# Interface edits in an antibody Fv modelled against OBP18

Target, OBP18 from Scarabaeidae: MKHFIIFACFVTLAFSQFSSETAEKIKQVSKECIKSTGVDPDLIRRVRGGDIVDEDKVKQFVSCVFKTLKLQNEDGSFDRSIVEARLPNGLTESEKDTILGKCLSIEGDNVEDRAFKAYKCYRENAKVKSAI

Starting Fv: VH: EVQLQQSGPELVQPGASVKISCKTSGYTFTGSWMHWVKQSHGKSLEWIGGIYPGDGDTSYKQSFKDKATLTVDKSSSTAYMELNSLTSEDSAVYYCATLRLMYWGQGTLVTVSA VL: DILLTQSPAILSVSPGERVSFSCRASQSVLFELHWFQQRINGSPRLLIEYFLGSESGIPSRFSGSGSGTDFTLTINSVESEDIADYYCQQSNSVPWTFGSGTKLEIK

In silico complex, binder last:
């Protein structure tokens, strides 16, 4: 299974070019993280649609998914090589450099806040929009 | 709370144009596609297209490319759809919807009469 | 364009019955198949989003299942407030498309 698709799917939440196994894995991770964090699924639907709401449970959810996908370590640091390998195919080299340099370097108040800020930075700087 | 408020009903002559507004509040307008959907009398729903207010990018169903024009005004968080060269086949209720169709306007009835 | 075929066109059931709505796609939509309710004079309402399941405030009697090309919406015990038209919708491919709808009537 190609790990590049997993990150792009979660970040954009678009399944249009995945195997059914990949799509089911991402759905499973998301359901597990909703259950473990207690986040309202409607907030995640808003985030998927482009409204990146700044709420603690949303931050916890994002970090839960990032850790489950091995993008973020338990101490909050990112594995740059895994993040780079999982970026979507439609990004320019400039967009990749911004994400890997700027977005992963943003400090947060804690592990969850760091995950949220990295995700928000990605959504603001990538031209690969969520499936419309 | 997310709200989409559409302009009121339109009664128009064939060949005219109409511009429907969709005023939004309660979410990040520039971060989410705005979609437009047609529902003809007694019929199913038909996706017309969408616009991304952050940069004005659009996507249209092919059959609507020459019929509909989608625009936005970021300063008022308002989306617009203009329908041109109206015929009786354009008589329908038109909806705006956003956040991947999670939230819908109340609909705007357009009636094209002779 | 992906055609969504809903069957039957009309379901007529008694309160408390279990009902199922069928939606078949002309090609795979993977898991990007969603269900909407539309009551008379109302806007469409998202009931089931495949990725995350039921919207908040949707009664637990509603559930969705299926994948690929064959999808089902189920109401375990129909109530009178469920009188509406039901539509499936796919977001796997542009243009997004809706099914023809199934009208639910309560005897």
């Amino acid at each position: 299974m190609k790990h590049f698709i997993i990150f792009a799917c979660f970040v954009t939440l678009a399944f249009s070019q995945f195997s059914s196994e990949t799509a089911e894995k991402i759905k499973q991770v998301s359901k597990e993280c909703i259950k473990s964090t207690g986040v309202d699924p409607d907030l995640i639907r808003r985030v998927r649609g482009g409204d990146i709401v700044d709420e603690d449970k949303v931050k916890q959810f994002v970090s839960c998914v990032f850790k489950t996908l091995k993008l973020q370590n338990e101490d909050g640091s990112f594995d740059r090589s895994i993040v780079e390998a999982r970026l979507p195919n439609g990004l320019t080299e400039s967009e990749k450099d911004t994400i890997l340099g700027k977005c992963l370097s943003i400090e947060g108040d804690n592990v969850e806040d760091r995950a949220f800020k990295a995700y928000k930075c990605y959504r603001e700087n990538a031209k690969v929009k969520s499936a419309i | 709370e997310v709200q989409l408020q559409q302009s009121g009903p339109e009664l128009v002559q064939p060949g005219a144009s109409v511009k429907i507004s969709c005023k939004t509040s309660g979410y990040t307008f520039t971060g989410s596609w705005m979609h437009w959907v047609k529902q003809s009398h007694g019929k199913s729903l038909e996706w017309i297209g969408g616009i991304y207010p952050g940069d004005g990018d659009t996507s249209y169903k092919q059959s609507f490319k020459d019929k509909a024009t989608l625009t936005v005004d970021k300063s008022s968080s308002t989306a617009y759809m203009e329908l041109n060269s109206l015929t009786s086949e354009d008589s329908a209720v038109y909806y705006c919807a956003t956040l991947r169709l999670m939230y819908w306007g109340q609909g705007t009835l357009v009636t094209v009469s002779a | 364009d992906i055609l969504l075929t809903q069957s039957p066109a009309i379901l007529s059931v008694s309160p408390g019955e279990r009902v199922s709505f069928s939606c078949r796609a002309s090609q795979s939509v993977l898991f990007e198949l969603h269900w909407f309710q539309q009551r008379i004079n109302g806007s469409p309402r998202l009931l089931i989003e495949y990725f995350l399941g039921s919207e908040s405030g949707i009664p637990s009697r509603f559930s969705g299942s299926g994948s690929g090309t064959d999808f089902t919406l189920t109401i375990n015990s129909v109530e009178s407030e469920d009188i509406a038209d039901y539509y499936c919708q796919q977001s796997n491919s542009v243009p997004w498309t809706f099914g023809s709808g199934t009208k639910l009537e309560i005897k």

All structures and outcomes described here come from computation, and none reflects a measured affinity.

## Contacts around the target's C-terminal tail and R48

The first candidate changes W to Y at position H:33 (H: and L: mark the binder's heavy and light chains, each numbered sequentially; target residues have no prefix). This CDR-H1 tryptophan rests against K129 and I132. Predicted binding is essentially unchanged, so the starting design remains the running best. Tyrosine touches the same residues, suggesting that a smaller aromatic ring suffices.

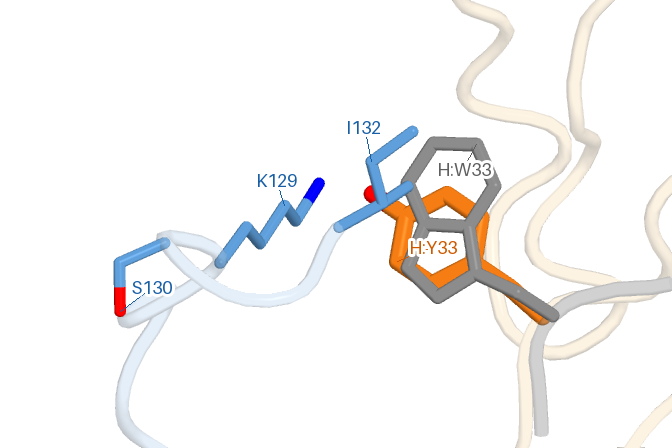
W to Y at position H:33, with the old side chain gray, the new one orange and target residues K129, S130 and I132 blue. Here and below, any dashes link polar atoms that lie close in one sampled model; the text goes by what most predictions agree on, which may be fewer bonds.

In CDR-H2, D to W at position H:55 replaces an aspartate that only grazes K129. The edit is predicted to leave binding much as it is and is not kept. The tryptophan lies against K127, a contact that apparently adds little.

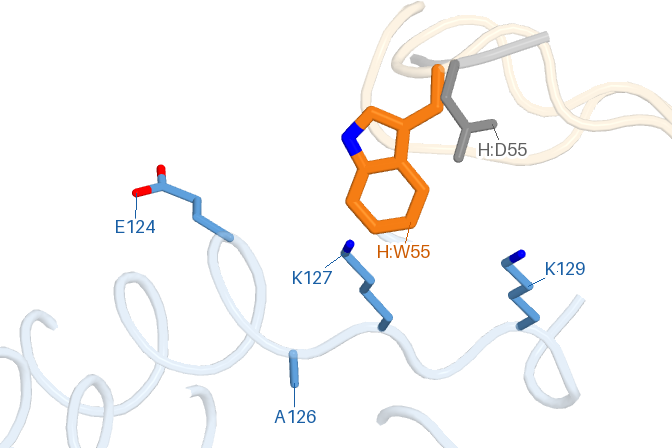
D to W at position H:55, shown with E124, A126, K127 and K129.

The edit R to F at position H:100 alters CDR-H3. The arginine lies against R48 and G49, close to the like charge of R48, and hydrogen-bonds to the backbone of A131 and I132. This candidate is predicted to diminish binding and is set aside. Phenylalanine touches R48, G49 and I132, but its side chain cannot donate hydrogen bonds, and a bond from L:S56 to D42 also disappears. These losses probably outweigh any relief from charge repulsion.

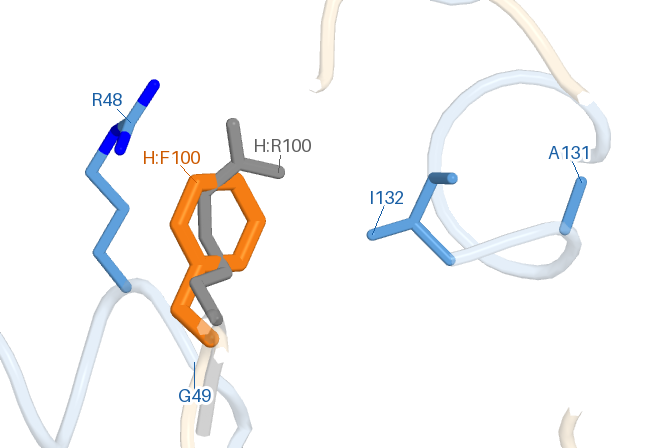
R to F at position H:100, beside R48, G49, A131 and I132.

In CDR-L1, E to Y at position L:32 replaces a glutamate that touches F15 and forms a salt bridge with R48. Modelled binding holds steady, and the glutamate stays. Tyrosine only brushes A23. Among other shifts, L:E49 loses its salt bridge to R48 while L:Y50 gains a hydrogen bond to that residue, which may partly compensate.

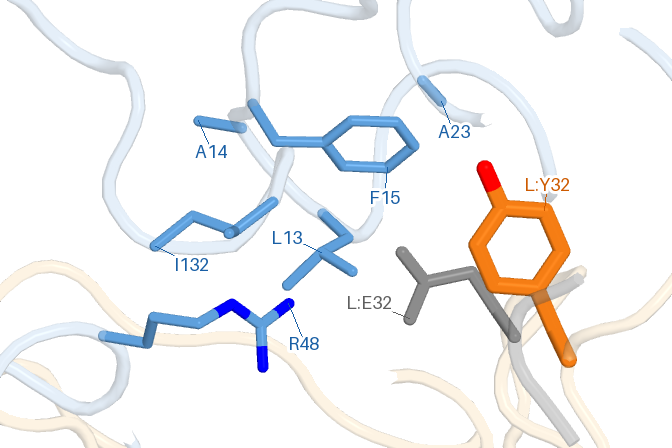
E to Y at position L:32, with target residues including F15, A23 and R48.

## The target helix bearing D42, R45 and R46

The next candidate changes Y to V at position H:103, where the CDR-H3 tyrosine makes glancing contact with R46. No appreciable change in binding is predicted, and the edit is dropped. Valine has no stable contact with the target, so the ring seems to contribute little in this design.

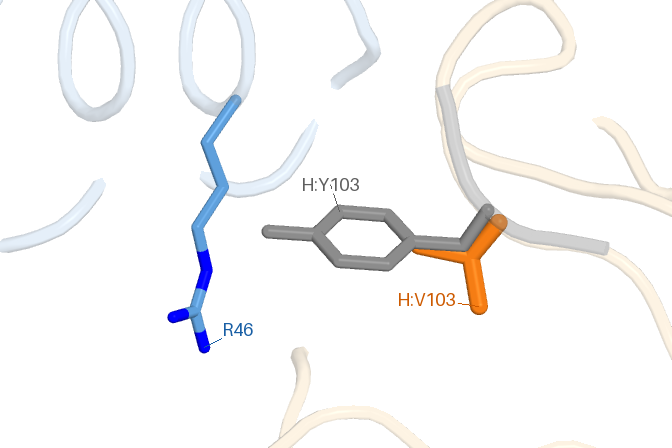
Y to V at position H:103, near R46.

In CDR-L2, E to L at position L:55 replaces a glutamate that lies against R45 and forms a salt bridge with it, while sitting near the negatively charged D42. The edit is predicted to boost binding, and this candidate becomes the running best. Leucine still rests on R45 but carries no charge, so removing repulsion from D42 plausibly matters more than losing the salt bridge. Elsewhere, H:Y27 gains contact with D51, while the L:E32 salt bridge to R48 and a hydrogen bond from L:Y50 to K27 are lost.

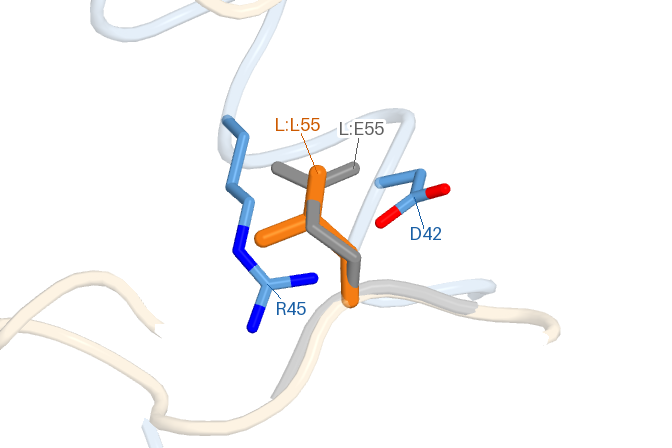
E to L at position L:55, beside D42 and R45.

## CDR-H2 beside K129

With L:L55 carried forward, D to E at position H:57 lengthens a side chain that forms a salt bridge with K129. Binding is expected to stay about the same, and aspartate is retained. Glutamate makes the same bridge, perhaps because the flexible lysine accommodates either length.

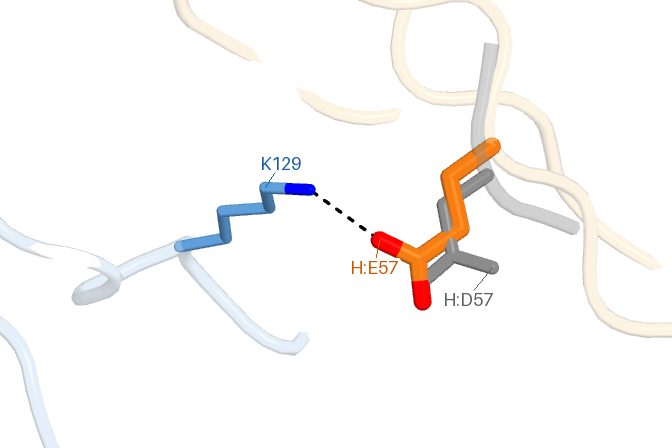
D to E at position H:57, facing K129.

Another candidate changes D to N at position H:57, neutralizing the aspartate paired with K129. Predicted binding is comparable to that of the running best, which stands. Asparagine scarcely reaches K129, and the lysine also loses its contact with H:Y52 and a salt bridge that H:D55 makes in the running best. This tolerance suggests that K129 is a minor anchor.

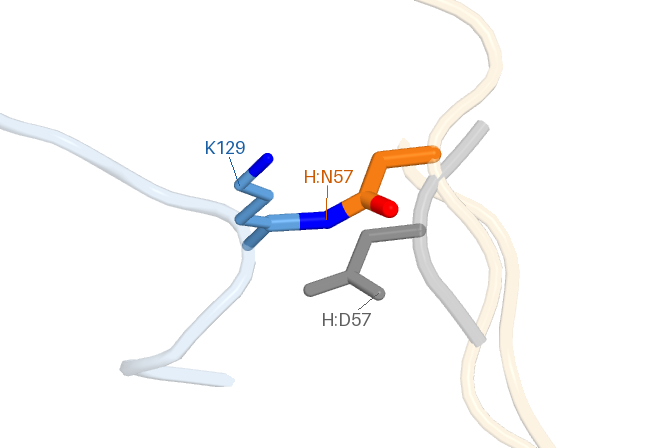
D to N at position H:57, shown with K129.

## CDR-L2 against the target helices

The edit F to D at position L:51 replaces a ring that lies against F15, K27, S30 and R48. It is predicted to diminish binding sharply and is discarded. Aspartate still touches F15 and forms a salt bridge with R48, but the contacts with K27 and S30 disappear, and neighboring L:L52 loses I34. A charge pair apparently cannot replace the ring's broad packing surface.

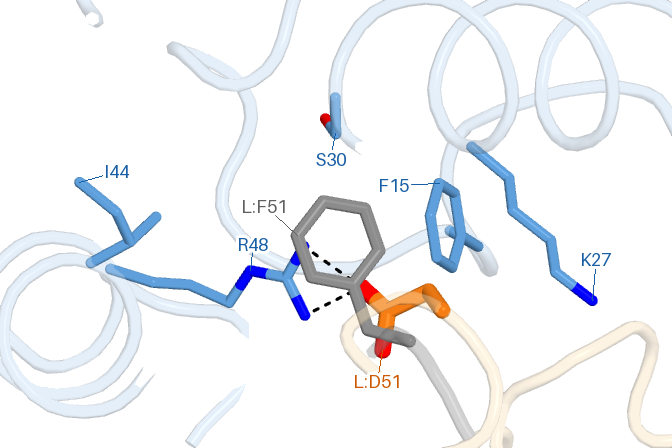
F to D at position L:51, among F15, K27, S30, I44 and R48.

Next comes L to F at position L:52. The leucine nestles against I34, P41, I44 and R45, and its backbone hydrogen-bonds to R45. The prediction is diminished binding, so leucine stays. Phenylalanine keeps the backbone bond and the contacts with I34, I44 and R45, and it reaches S30 and R48 while losing P41. The larger ring may fit this largely nonpolar patch less well despite its wider reach.

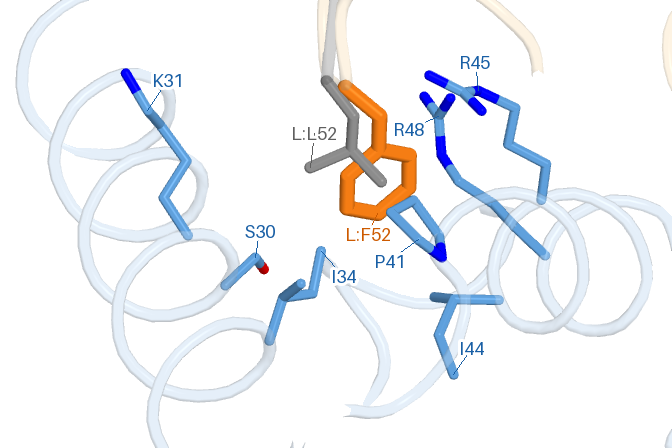
L to F at position L:52, with target residues including S30, I34, P41, I44, R45 and R48.

Changing S to G at position L:54 removes the side chain of a serine whose backbone hydrogen-bonds to R45. This is predicted to diminish binding and is not adopted. Glycine preserves that bond, but L:L52 loses contact with I34 and L:S56 loses a hydrogen bond to D40. Greater backbone freedom may loosen the loop and unsettle these neighbors.

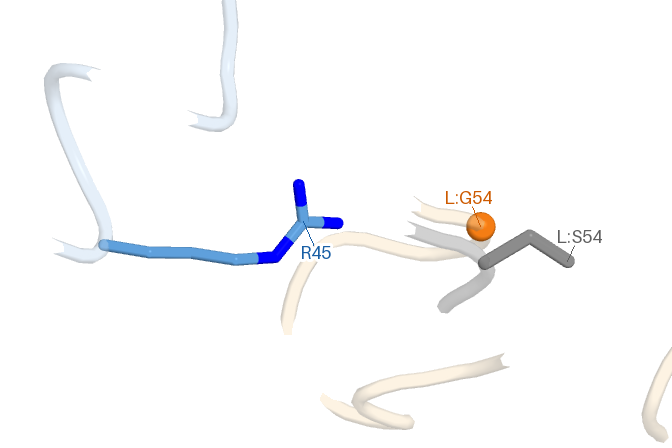
S to G at position L:54, beside R45.

## Across CDR-H1, CDR-H2 and CDR-L2

In CDR-H1, G to D at position H:26 adds an acidic side chain to a residue whose backbone hydrogen-bonds to R46. The predicted effect on binding is negligible, and glycine is kept. The backbone bond persists, and the carboxylate finds no target partner, which may explain the lack of change.

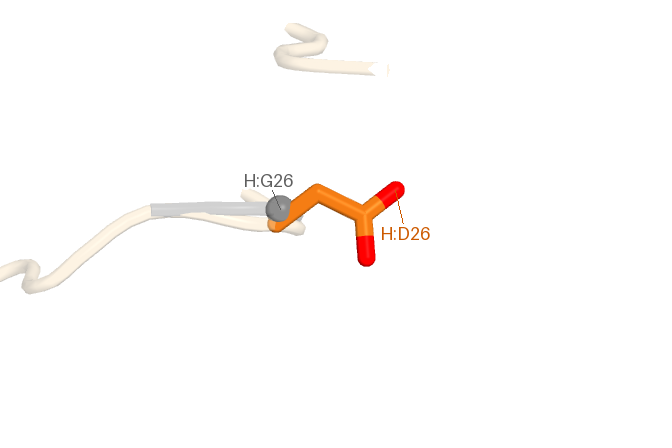
G to D at position H:26, with no target residue near enough to be drawn.

The following candidate changes Y to M at position H:52, where the CDR-H2 tyrosine leans on K129. Computed binding stays level, and the running best is unchanged. Methionine makes no lasting target contact, and the salt bridge from H:D55 to K129 is lost, again suggesting that this lysine contributes little.

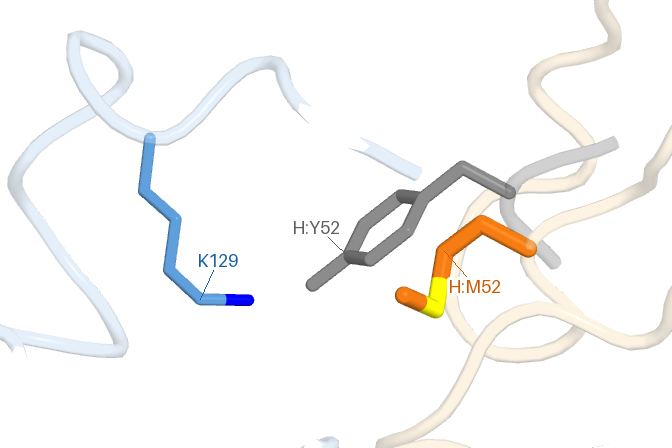
Y to M at position H:52, near K129.

Back in CDR-L2, L to I at position L:52 substitutes an isomer for the leucine that contacts I34, P41, I44 and R45. The edit is predicted to diminish binding greatly and is rejected. Isoleucine touches the same residues, but the backbone hydrogen bond to R45 is gone, and H:M102 loses contact with R46, among other shifts. Branching next to the backbone may distort the loop. Together with the phenylalanine result, this suggests that shape matters here beyond hydrophobicity alone.

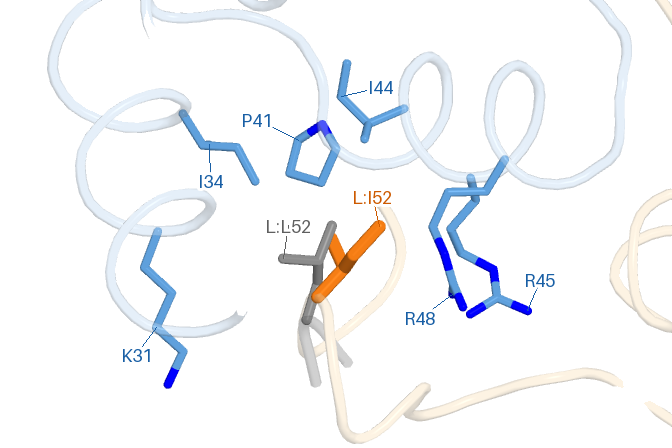
L to I at position L:52, with target residues including I34, P41, I44 and R45.

The edit G to L at position H:31 places a side chain where a CDR-H1 glycine only skims G49, G50 and S130. This candidate is predicted to boost binding and becomes the running best. Leucine settles against I52 and R123, and its backbone hydrogen-bonds to R123. H:T28 gains contact with I52 and a hydrogen bond to its backbone, while H:L99 gains contact with D51 and H:Y27 loses it. The leucine probably fills unused space and helps seat the loop.

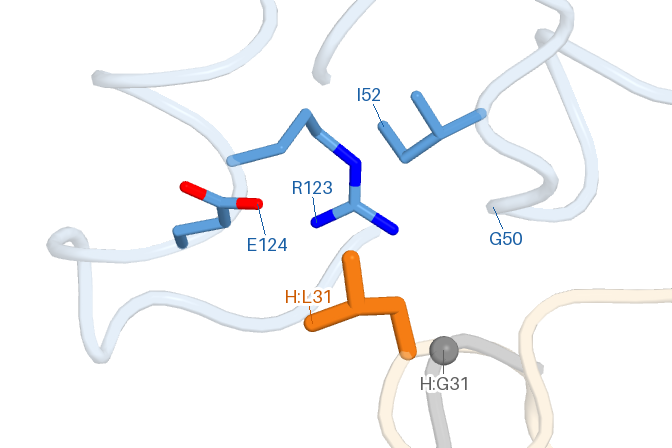
G to L at position H:31, among G50, I52, R123 and E124.

With H:L31 and L:L55 in place, S to T at position H:32 adds a methyl group to a serine that hydrogen-bonds to the backbone of G49. Binding is predicted to remain similar, and serine is retained. Threonine loses that bond and only brushes G49, G50, D51 and S130. A new hydrogen bond from the H:L31 backbone to S130 may offset the loss.

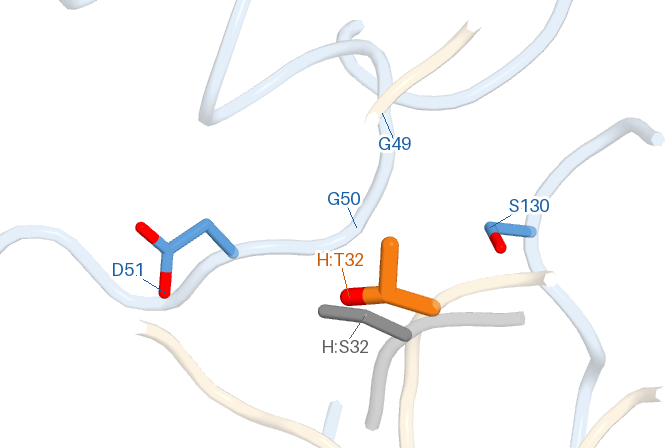
S to T at position H:32, shown with G49, G50, D51 and S130.

In CDR-L2, S to P at position L:56 replaces a serine that hydrogen-bonds to D40 and D42 through its side chain and to D42 through its backbone. Proline is predicted to diminish binding and is not carried forward. It rests against D42 without those bonds, and H:M102 loses contact with D42. The likely cause is that proline has neither a hydroxyl nor a backbone NH to offer these acidic residues.

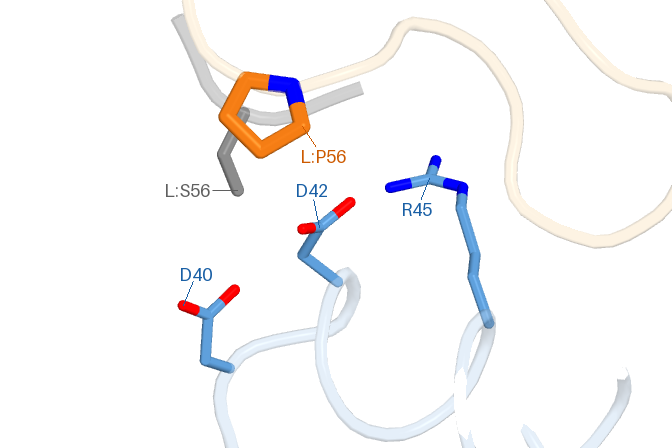
S to P at position L:56, beside D40, D42 and R45.

## The interface as a whole

The best design overall combines E to L at position L:55 with G to L at position H:31. Together these edits are predicted to boost binding greatly over the start, and the interface is modelled with confidence.

Final Fv: VH: EVQLQQSGPELVQPGASVKISCKTSGYTFTLSWMHWVKQSHGKSLEWIGGIYPGDGDTSYKQSFKDKATLTVDKSSSTAYMELNSLTSEDSAVYYCATLRLMYWGQGTLVTVSA VL: DILLTQSPAILSVSPGERVSFSCRASQSVLFELHWFQQRINGSPRLLIEYFLGSLSGIPSRFSGSGSGTDFTLTINSVESEDIADYYCQQSNSVPWTFGSGTKLEIK

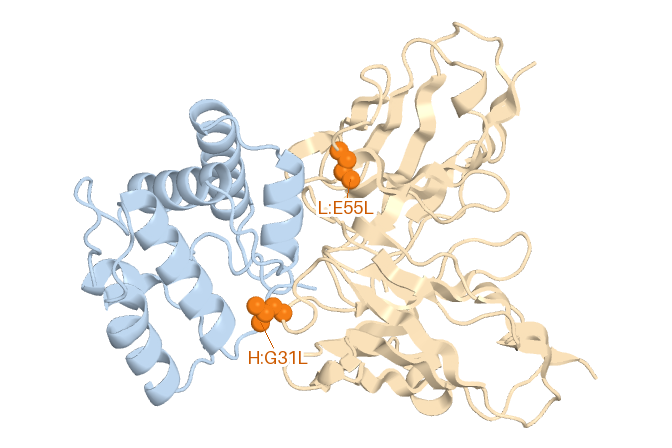
The final complex, with the target pale blue, the binder pale orange and the side chains that differ from the start as orange spheres.

Against OBP18, the predictions favor a closely fitted CDR-L2: an aromatic ring at L:51, leucine at L:52 against I34, P41, I44 and R45, and serine at L:54. Beside D42, they prefer a nonpolar leucine to glutamate at L:55 and a hydrogen-bond donor such as serine at L:56. On the heavy chain, they favor leucine at H:31 to reach I52 and R123, and arginine at H:100 to bond with the target's C-terminal backbone. Positions facing K129 tolerate the edits tried without benefiting from them. The changes to avoid, by these predictions, are trading the L:51 ring for an acid, adding bulk or branching near the backbone at L:52, placing glycine at L:54 or proline at L:56, and replacing H:R100 with a nonpolar ring.